Researcher: The target is the HipA N-terminal subdomain 1 domain-containing protein from Campylobacterota.

Target sequence: MQRAKVFRNSIFTGLLTKLDENSYSFVYNKEYLSKDNSKAISLTFPLQEEEFTSKNLFPFFYNLLAEGKLKDIQCKELRIDKNDDFSRLLLTTKENTIGSITIEKDEI

Starting minibinder sequence: MRKKVLKILEEYLEEGKKIQRKYNNLGEKTVEEARRLAREFDKLNEKYERRMKGLGLSEEEEYNYALYVDKVGFGAAIVMQFIEQNQ

The two are predicted to dock like this:
């Protein structure tokens, strides 16, 4: 099991969890949901208390990953399995500013 | 996935890129102009949501649609970040 903190504009929004190879979840932080001006991290993650589940890495997070030659370079340099999208997400998006989203490994 | 769905997704992405180019081509960016372009993204998303509901998408097609929604959303997020930082 691997877990990540998801930030929007440097504000903690929720936890992304890989439970196993075919099980992912995202859940908004309750304090984040309680703020009047909080915004969803994407259209596919409306503000709600219920967790989101998926058999695959959610499309939103998958889209943050590099593709093509850059993917190949990153995987070689960081010694990451090209098929391990969650590890790649944790290692390559710590300073990602696309959509104001950054992702930080949550040490369990 | 059906080729007609992929074609519609590519049209959606191209329309989103046109809005992003309008934003990038503004000489002086103002919150008012950025809000107008953000509303264009909202209308684009509503248009394609209606189109896609009529197609009875498979699970694979739904996953791909979500990928395209988020690709368009990256452009919208840049505009929204400007608004948040300058209001």
């Amino acid at each position: 099991m691997q877990r990540a903190k998801v930030f929007r504009n440097s504000i903690f929004t929720g936890l992304l969890t890989k439970l196993d190879e075919n099980s992912y979840s995202f859940v908004y932080n309750k304090e984040y949901l309680s703020k009047d001006n909080s915004k969803a991290i994407s259209l596919t993650f409306p503000l709600q208390e219920e967790e989101f589940t998926s058999k695959n890495l959610f499309p939103f997070f998958y889209n943050l990953l590099a593709e093509g030659k850059l993917k190949d370079i990153q995987c070689k340099e960081l010694r990451i399995d090209k098929n391990d999208d969650f590890s790649r997400l944790l290692l390559t998006t710590k300073e990602n500013t696309i959509g104001s989203i950054t992702i930080e490994k949550d040490e369990i | 996935m059906r080729k007609k769905v992929l074609k519609i997704l590519e049209e959606y992405l191209e329309e989103g890129k046109k809005i992003q180019r309008k934003y990038n081509n503004l000489g002086e960016k103002t919150v008012e102009e950025a809000r107008r372009l953000a509303r264009e993204f909202d209308k684009l998303n509503e248009k394609y949501e209606r189109r896609m509901k009529g197609l009875g998408l498979s699970e694979e097609e739904e996953y791909n649609y979500a990928l395209y929604v988020d690709k368009v959303g990256f452009g919208a997020a840049i505009v929204m970040q400007f608004i948040e930082q300058n209001q």

Every structure and outcome here is a prediction, with no binding measurements behind it.

What does Ala34Gly do in the binder's second helix?

Modeller: Ala34 has no lasting contact with the target. The substitution is computed to be strongly unfavorable, leaving no reliable binding pose. Glycine makes a backbone more flexible, so it may destabilize the helix.

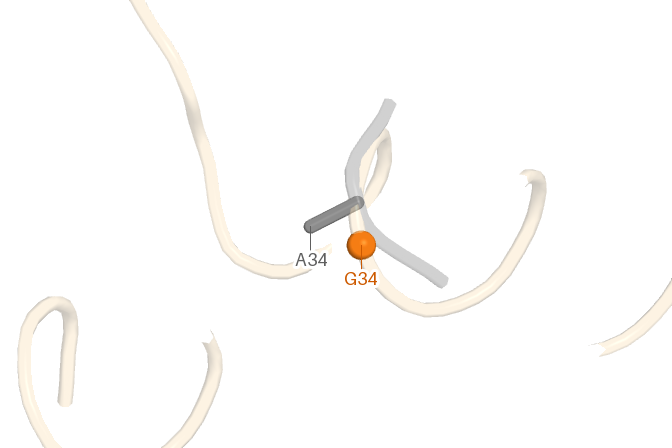
Ala34Gly, with the old side chain gray and the new orange; target residues, blue in close-ups, are too distant to appear. These views use one predicted model apiece and draw its polar contacts as dashes; the text counts only contacts that most of the models share.

Researcher: What about Asp70Gln with Lys71Ser, in helix 3?

Modeller: Asp70 lies against target Phe60 and hydrogen-bonds to its backbone, while Lys71 hydrogen-bonds to target Asn63. Predicted binding is greatly reduced, and the binder cannot be placed confidently. Disrupting either bond could be responsible.

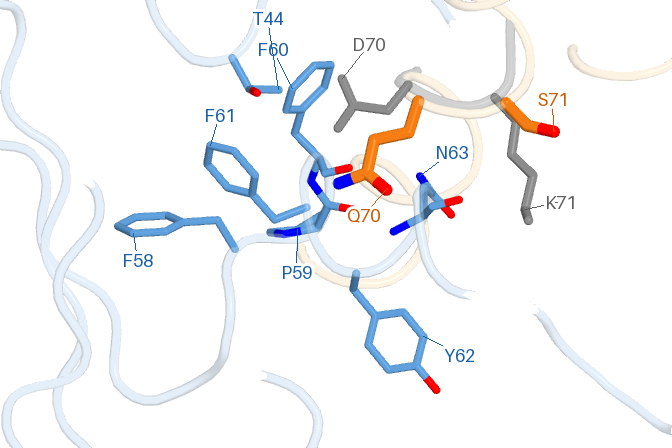
Asp70Gln and Lys71Ser, with target Thr44, Phe60 and Asn63.

Researcher: And Leu67Ile, Lys71Leu and Ala77Thr together?

Modeller: Leu67 touches target Pro59 and Tyr62 and, like Lys71, bonds to Asn63, in its case through a backbone hydrogen bond. Ala77 grazes target Gly99. This mutant is predicted to be highly deleterious. No dependable complex emerges, and the three effects cannot be separated.

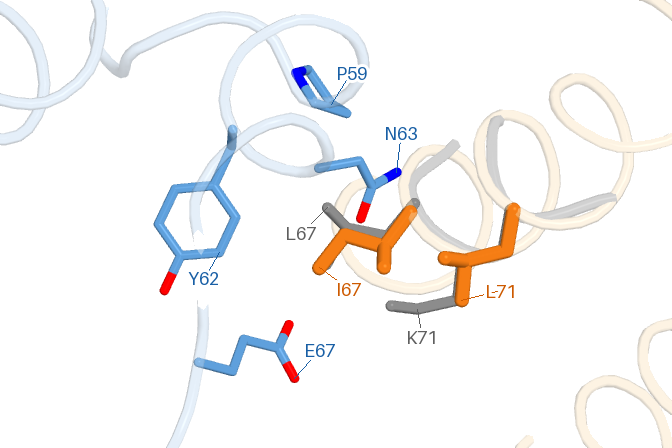
Leu67Ile and Lys71Leu, with target Pro59, Tyr62 and Asn63.

Researcher: How does Glu84Asn fare?

Modeller: Glu84, late in helix 3, forms a salt bridge with target Arg8 and a hydrogen bond with Asn9. The substitution is expected to hurt badly, and the pose becomes uncertain. Asparagine is shorter and uncharged, so losing the salt bridge is a likely cause.

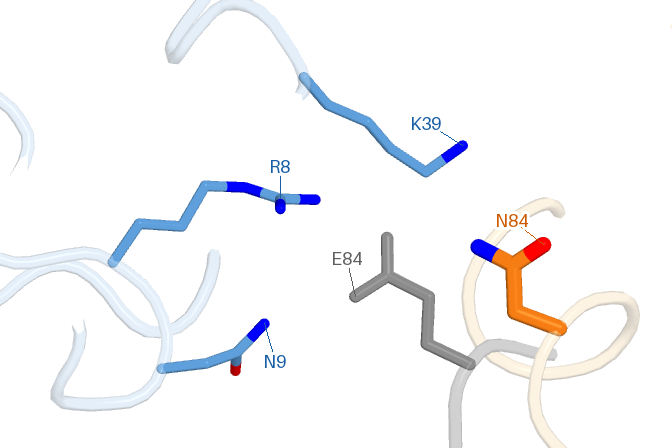
Glu84Asn, with target Arg8, Asn9 and Lys39.

Researcher: What does Lys71Leu do alone?

Modeller: It replaces the amine that bonds to target Asn63. Predicted binding is sharply reduced, with no trustworthy pose. Leucine suits helices but has no hydrogen-bonding side chain, which suggests that this polar contact matters.

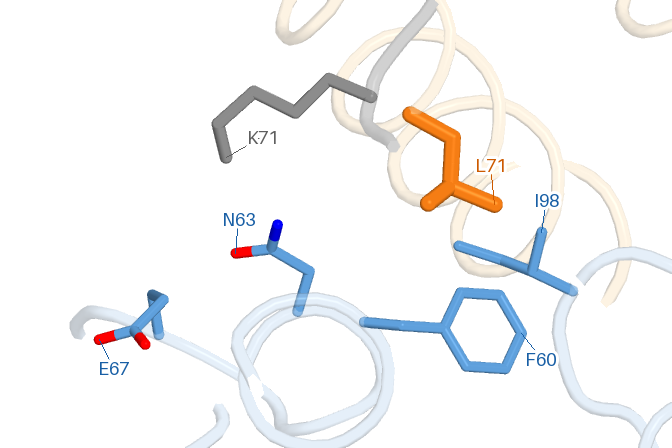
Lys71Leu, with target Phe60, Asn63, Glu67 and Ile98.

Researcher: And Leu67Phe?

Modeller: Leu67 rests against target Pro59 and Tyr62. Phenylalanine is computed to be unfavorable, and its placement is unresolved. A rigid ring may fit this spot less well than leucine, although both are hydrophobic.

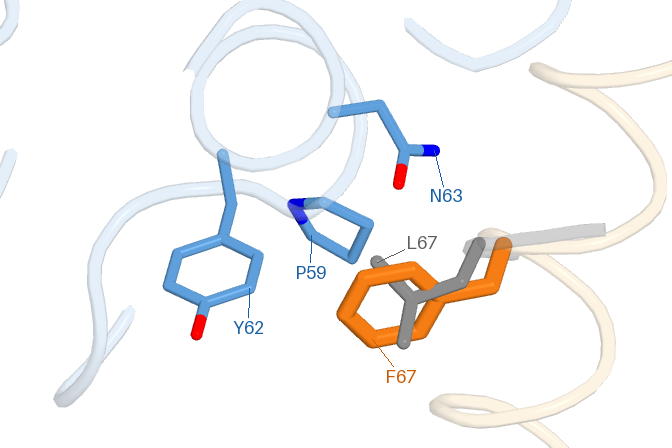
Leu67Phe, with target Pro59, Tyr62 and Asn63.

Researcher: What happens with Asp70Asn, Lys71Asn and Phe74His?

Modeller: Asp70 and Lys71 bond to target Phe60 and Asn63, and Phe74 sits among target Phe60, Asn63, Leu64 and Ile98. The combination is predicted to be severely deleterious, with no convincing complex. Histidine may be too polar for that largely hydrophobic patch, but the other substitutions could also explain the loss.

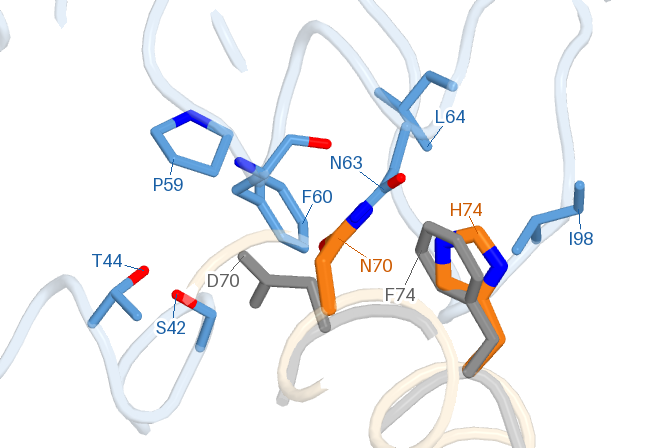
Phe74His and Asp70Asn, with target Phe60, Asn63, Leu64 and Ile98.

Researcher: What about Ala66Phe?

Modeller: Ala66, in helix 3, touches target Pro59. Predicted binding is essentially unchanged, so the substitution is not kept. The ring reaches target Thr44 as well as Pro59, but the extra contact brings no evident advantage.

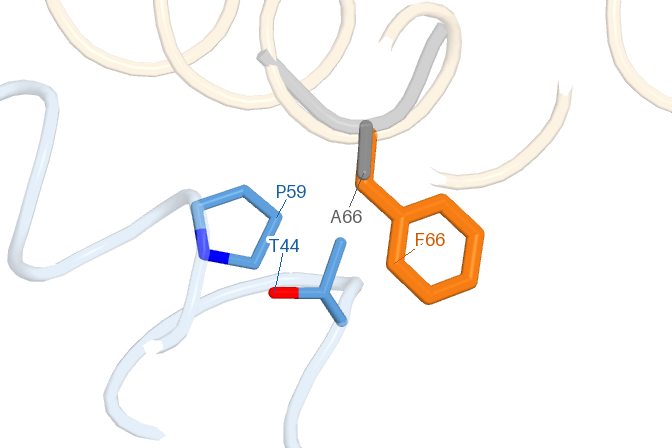
Ala66Phe, with target Thr44 and Pro59.

Researcher: And Ala66Thr?

Modeller: This replaces the same methyl group beside target Pro59. It is predicted to be neutral, and the starting design remains the running best. Threonine meets target Thr44 and Pro59, and binder Asp70 also gains contact with Thr44. The position seems to accommodate quite different shapes.

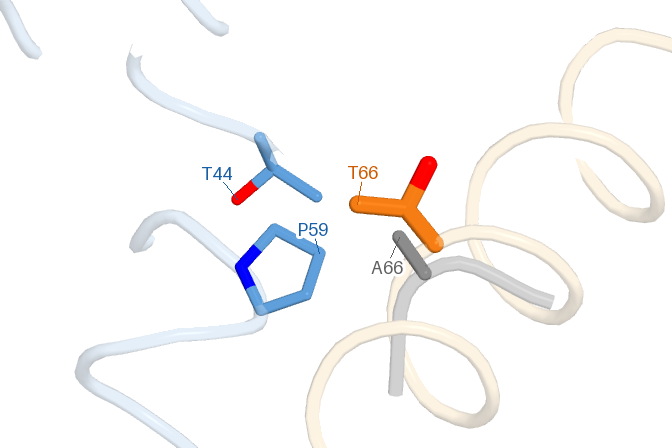
Ala66Thr, with target Thr44 and Pro59.

Researcher: How does Tyr63Phe compare?

Modeller: Tyr63, in helix 3, leans on target Pro59 and hydrogen-bonds to the backbone of Leu57. The substitution is expected to hurt, and leaves the pose in doubt. Only the hydroxyl is removed, which points to its hydrogen bond as the reason.

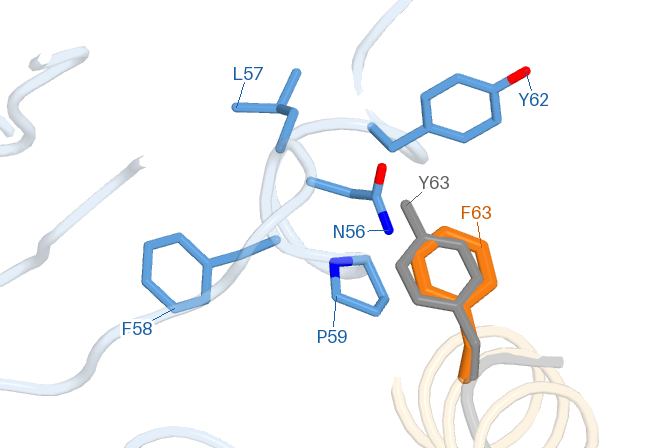
Tyr63Phe, with target Leu57, Pro59 and Tyr62.

Researcher: What does Gln81Ile do?

Modeller: Gln81, in helix 3, hydrogen-bonds to target Ser100. Predicted binding is improved, and this mutant becomes the running best. Ile81 only brushes target Arg8, Asn9, Gly99 and Ser100, while binder Asp70 gains a hydrogen bond to target Ser42. The binder may settle a little differently, since isoleucine's own contacts hardly explain the gain.

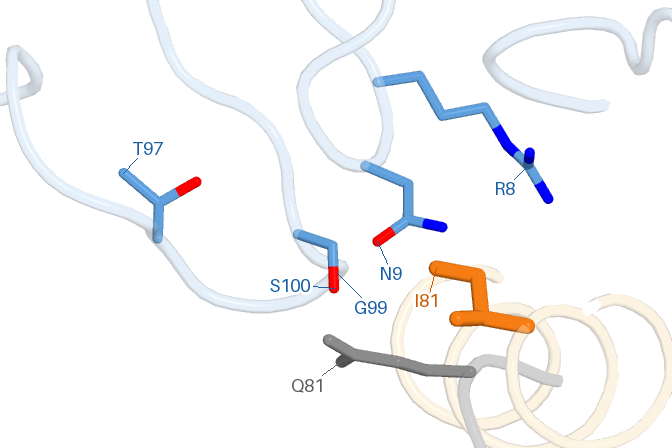
Gln81Ile, with target Arg8, Asn9, Gly99 and Ser100.

Researcher: With Ile81 in place, what about Ala66Ile?

Modeller: Ala66 still touches target Pro59. Isoleucine is computed to be very unfavorable, yielding no reliable pose. Neither size nor branching near the backbone explains this alone, given the neutral phenylalanine and threonine. Its particular shape or the Ile81 background might matter, but the contacts do not say.

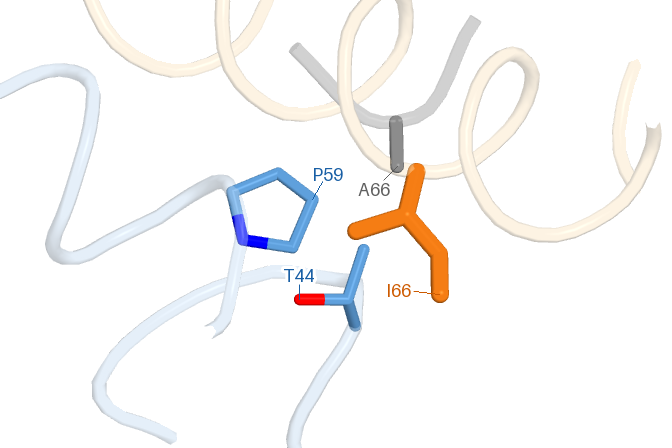
Ala66Ile, with target Thr44 and Pro59.

Researcher: And Lys71Gly?

Modeller: Lys71 retains its bond to target Asn63 in the running best. Glycine is expected to hurt greatly, and the binder has no clear placement. As with leucine, the missing amine is a plausible cause, perhaps compounded by a looser helix.

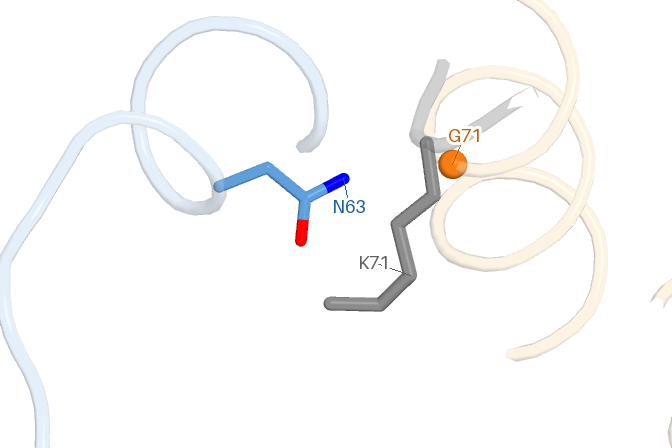
Lys71Gly, with target Asn63.

Researcher: What about Tyr63Trp with Leu67Lys?

Modeller: Both original residues touch target Pro59, with Tyr63 bonding to Leu57 and Leu67 to Asn63. The pair is predicted to be deleterious. Trp63 contacts target Pro59 and Tyr62 but lacks the Leu57 bond. Lys67 keeps the backbone bond and trades Pro59 for Tyr62, while binder Lys71 loses its bond to Asn63. Both lost bonds may contribute, and neither substitution can be singled out.

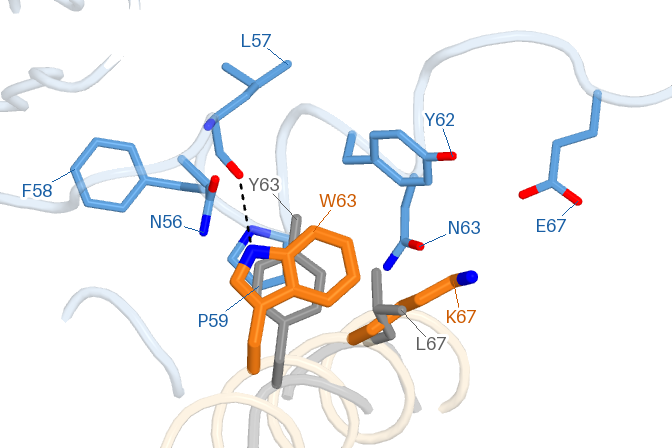
Tyr63Trp and Leu67Lys, with target Leu57, Pro59, Tyr62 and Asn63.

Researcher: How does Met80Asp fare?

Modeller: Met80, in helix 3, makes only glancing contact with target Arg8 and Lys39. Aspartate is computed to be favorable and joins Ile81 in the running best. It lies against Lys39 and forms a salt bridge with it. A negative charge probably suits this basic patch better than a neutral side chain does.

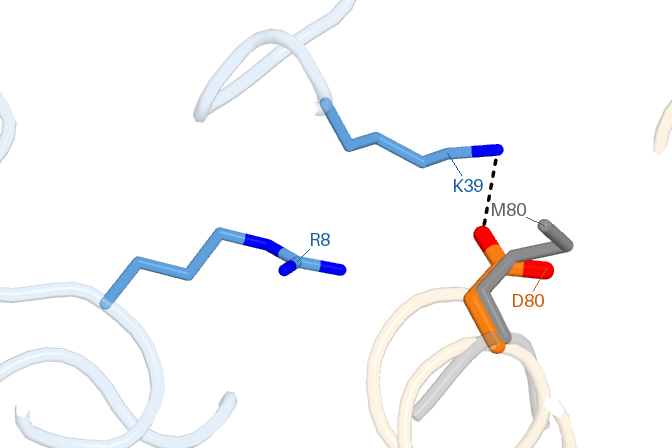
Met80Asp, with target Arg8 and Lys39.

Researcher: What happens with Lys18Glu, Ala66Lys and Gln85Arg?

Modeller: Lys18, in helix 1, has no persistent target contact. Ala66 touches target Pro59, and Gln85, at the end of helix 3, skims target Asn9. The set is predicted to be beneficial, and all three are carried forward. Glu18 stays out of the interface, Lys66 contacts target Thr44 and Pro59, and Arg85 hydrogen-bonds to Asn9. That bond is a plausible contributor, though the credit cannot be divided.

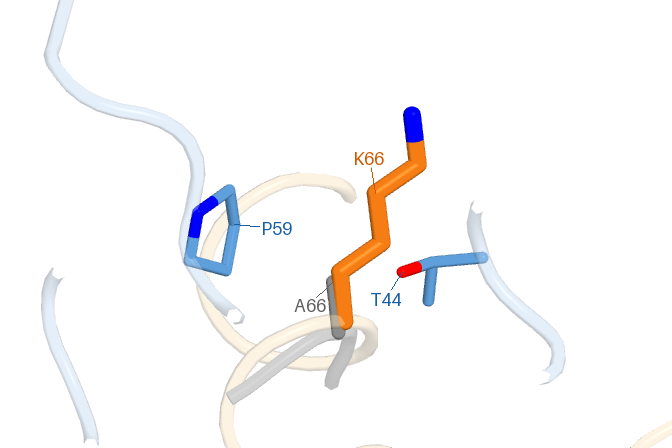
Ala66Lys, with target Thr44 and Pro59.

Researcher: And Ile81Tyr?

Modeller: Ile81 lightly touches target Arg8, Asn9, Gly99 and Ser100. Predicted binding is reduced, so isoleucine stays. Tyrosine settles against Asn9, and binder Arg85 loses its bond to that residue, suggesting that the ring gets in its way.

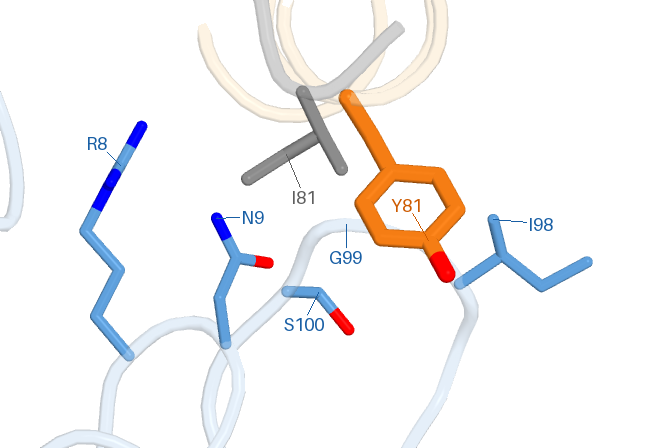
Ile81Tyr, with target Arg8, Asn9, Gly99 and Ser100.

Researcher: What does Arg85Lys do?

Modeller: Arg85 hydrogen-bonds to target Asn9. Lysine is predicted to be about neutral, and arginine is retained. Lys85 merely grazes Asn9, so that bond seems dispensable. This weakens it as an explanation for either the triple mutant's gain or the loss with Tyr81.

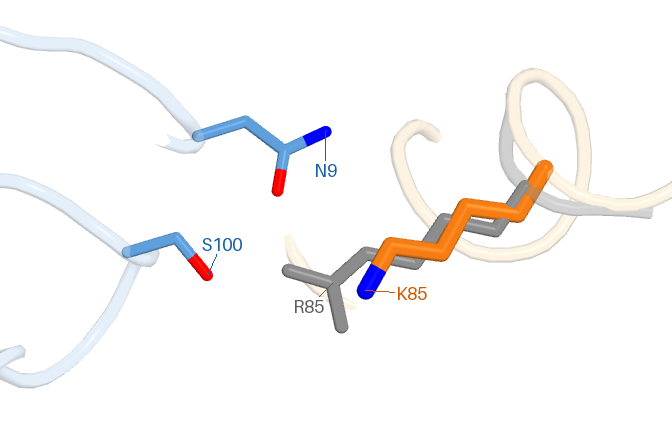
Arg85Lys, with target Asn9 and Ser100.

Researcher: What about Asn45Tyr with Met52Ile, in helix 2?

Modeller: Asn45 touches target Leu43, while Met52 has no regular target partner. Together the substitutions are expected to help, and both enter the running best. Tyr45 still contacts Leu43, Ile52 remains outside the interface, and binder Asp70 gains contact with target Thr44. An aromatic ring may cover leucine better than an amide does, but Ile52 could also act through the binder's fold.

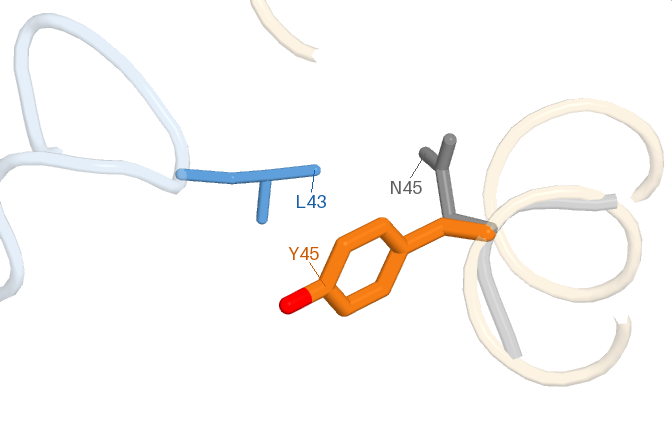
Asn45Tyr, with target Leu43.

Researcher: Which design is best overall?

Modeller: The one carrying Lys18Glu, Asn45Tyr, Met52Ile, Ala66Lys, Met80Asp, Gln81Ile and Gln85Arg. Its predicted binding is greatly improved over the start, and its interface is modelled with confidence.

Final sequence: MRKKVLKILEEYLEEGKEIQRKYNNLGEKTVEEARRLAREFDKLYEKYERRIKGLGLSEEEEYNYKLYVDKVGFGAAIVDIFIERNQ

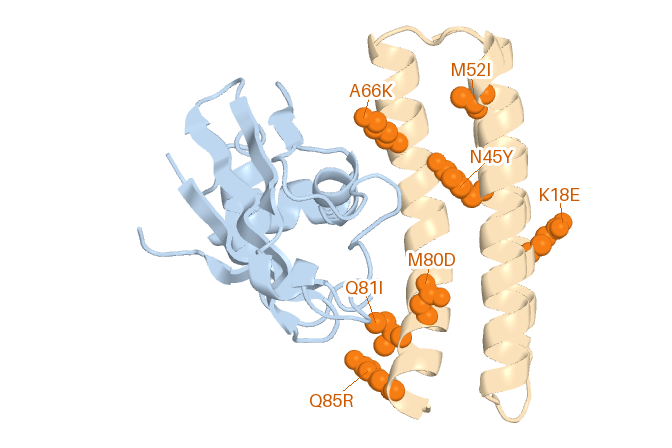
The whole final complex, with the target pale blue, the binder pale orange and side chains that differ from the start as orange spheres.

Researcher: What does this target want from a binder?

Modeller: The predictions favor an interface carried by binder helix 3, combining hydrophobic contact with specific hydrogen bonds. At its center they prefer tyrosine at 63, whose hydroxyl reaches the backbone of target Leu57, leucine at 67 against target Pro59, and lysine at 71 for target Asn63. Binder Asp70 bonds to target Ser42, Thr44 and the Phe60 backbone, and binder Phe74 covers target Phe60, Leu64 and Ile98. Both look worth keeping, although neither is substituted alone.

Farther along, the predictions favor acidic side chains at 80 and 84, opposite target Lys39 and Arg8, and isoleucine over glutamine or tyrosine at 81, beside target Ser100. Arginine and lysine serve about equally at 85. Binder Tyr45 and Val69 offer nonpolar surface to target Leu43, though tyrosine is supported only together with Ile52. Position 66 accepts several kinds of side chain, but isoleucine there is computed to be very unfavorable.

The predictions also argue against glycine at helical position 34, phenylalanine at 67, and removing the hydroxyl at 63, the amine at 71 or the negative charge at 84.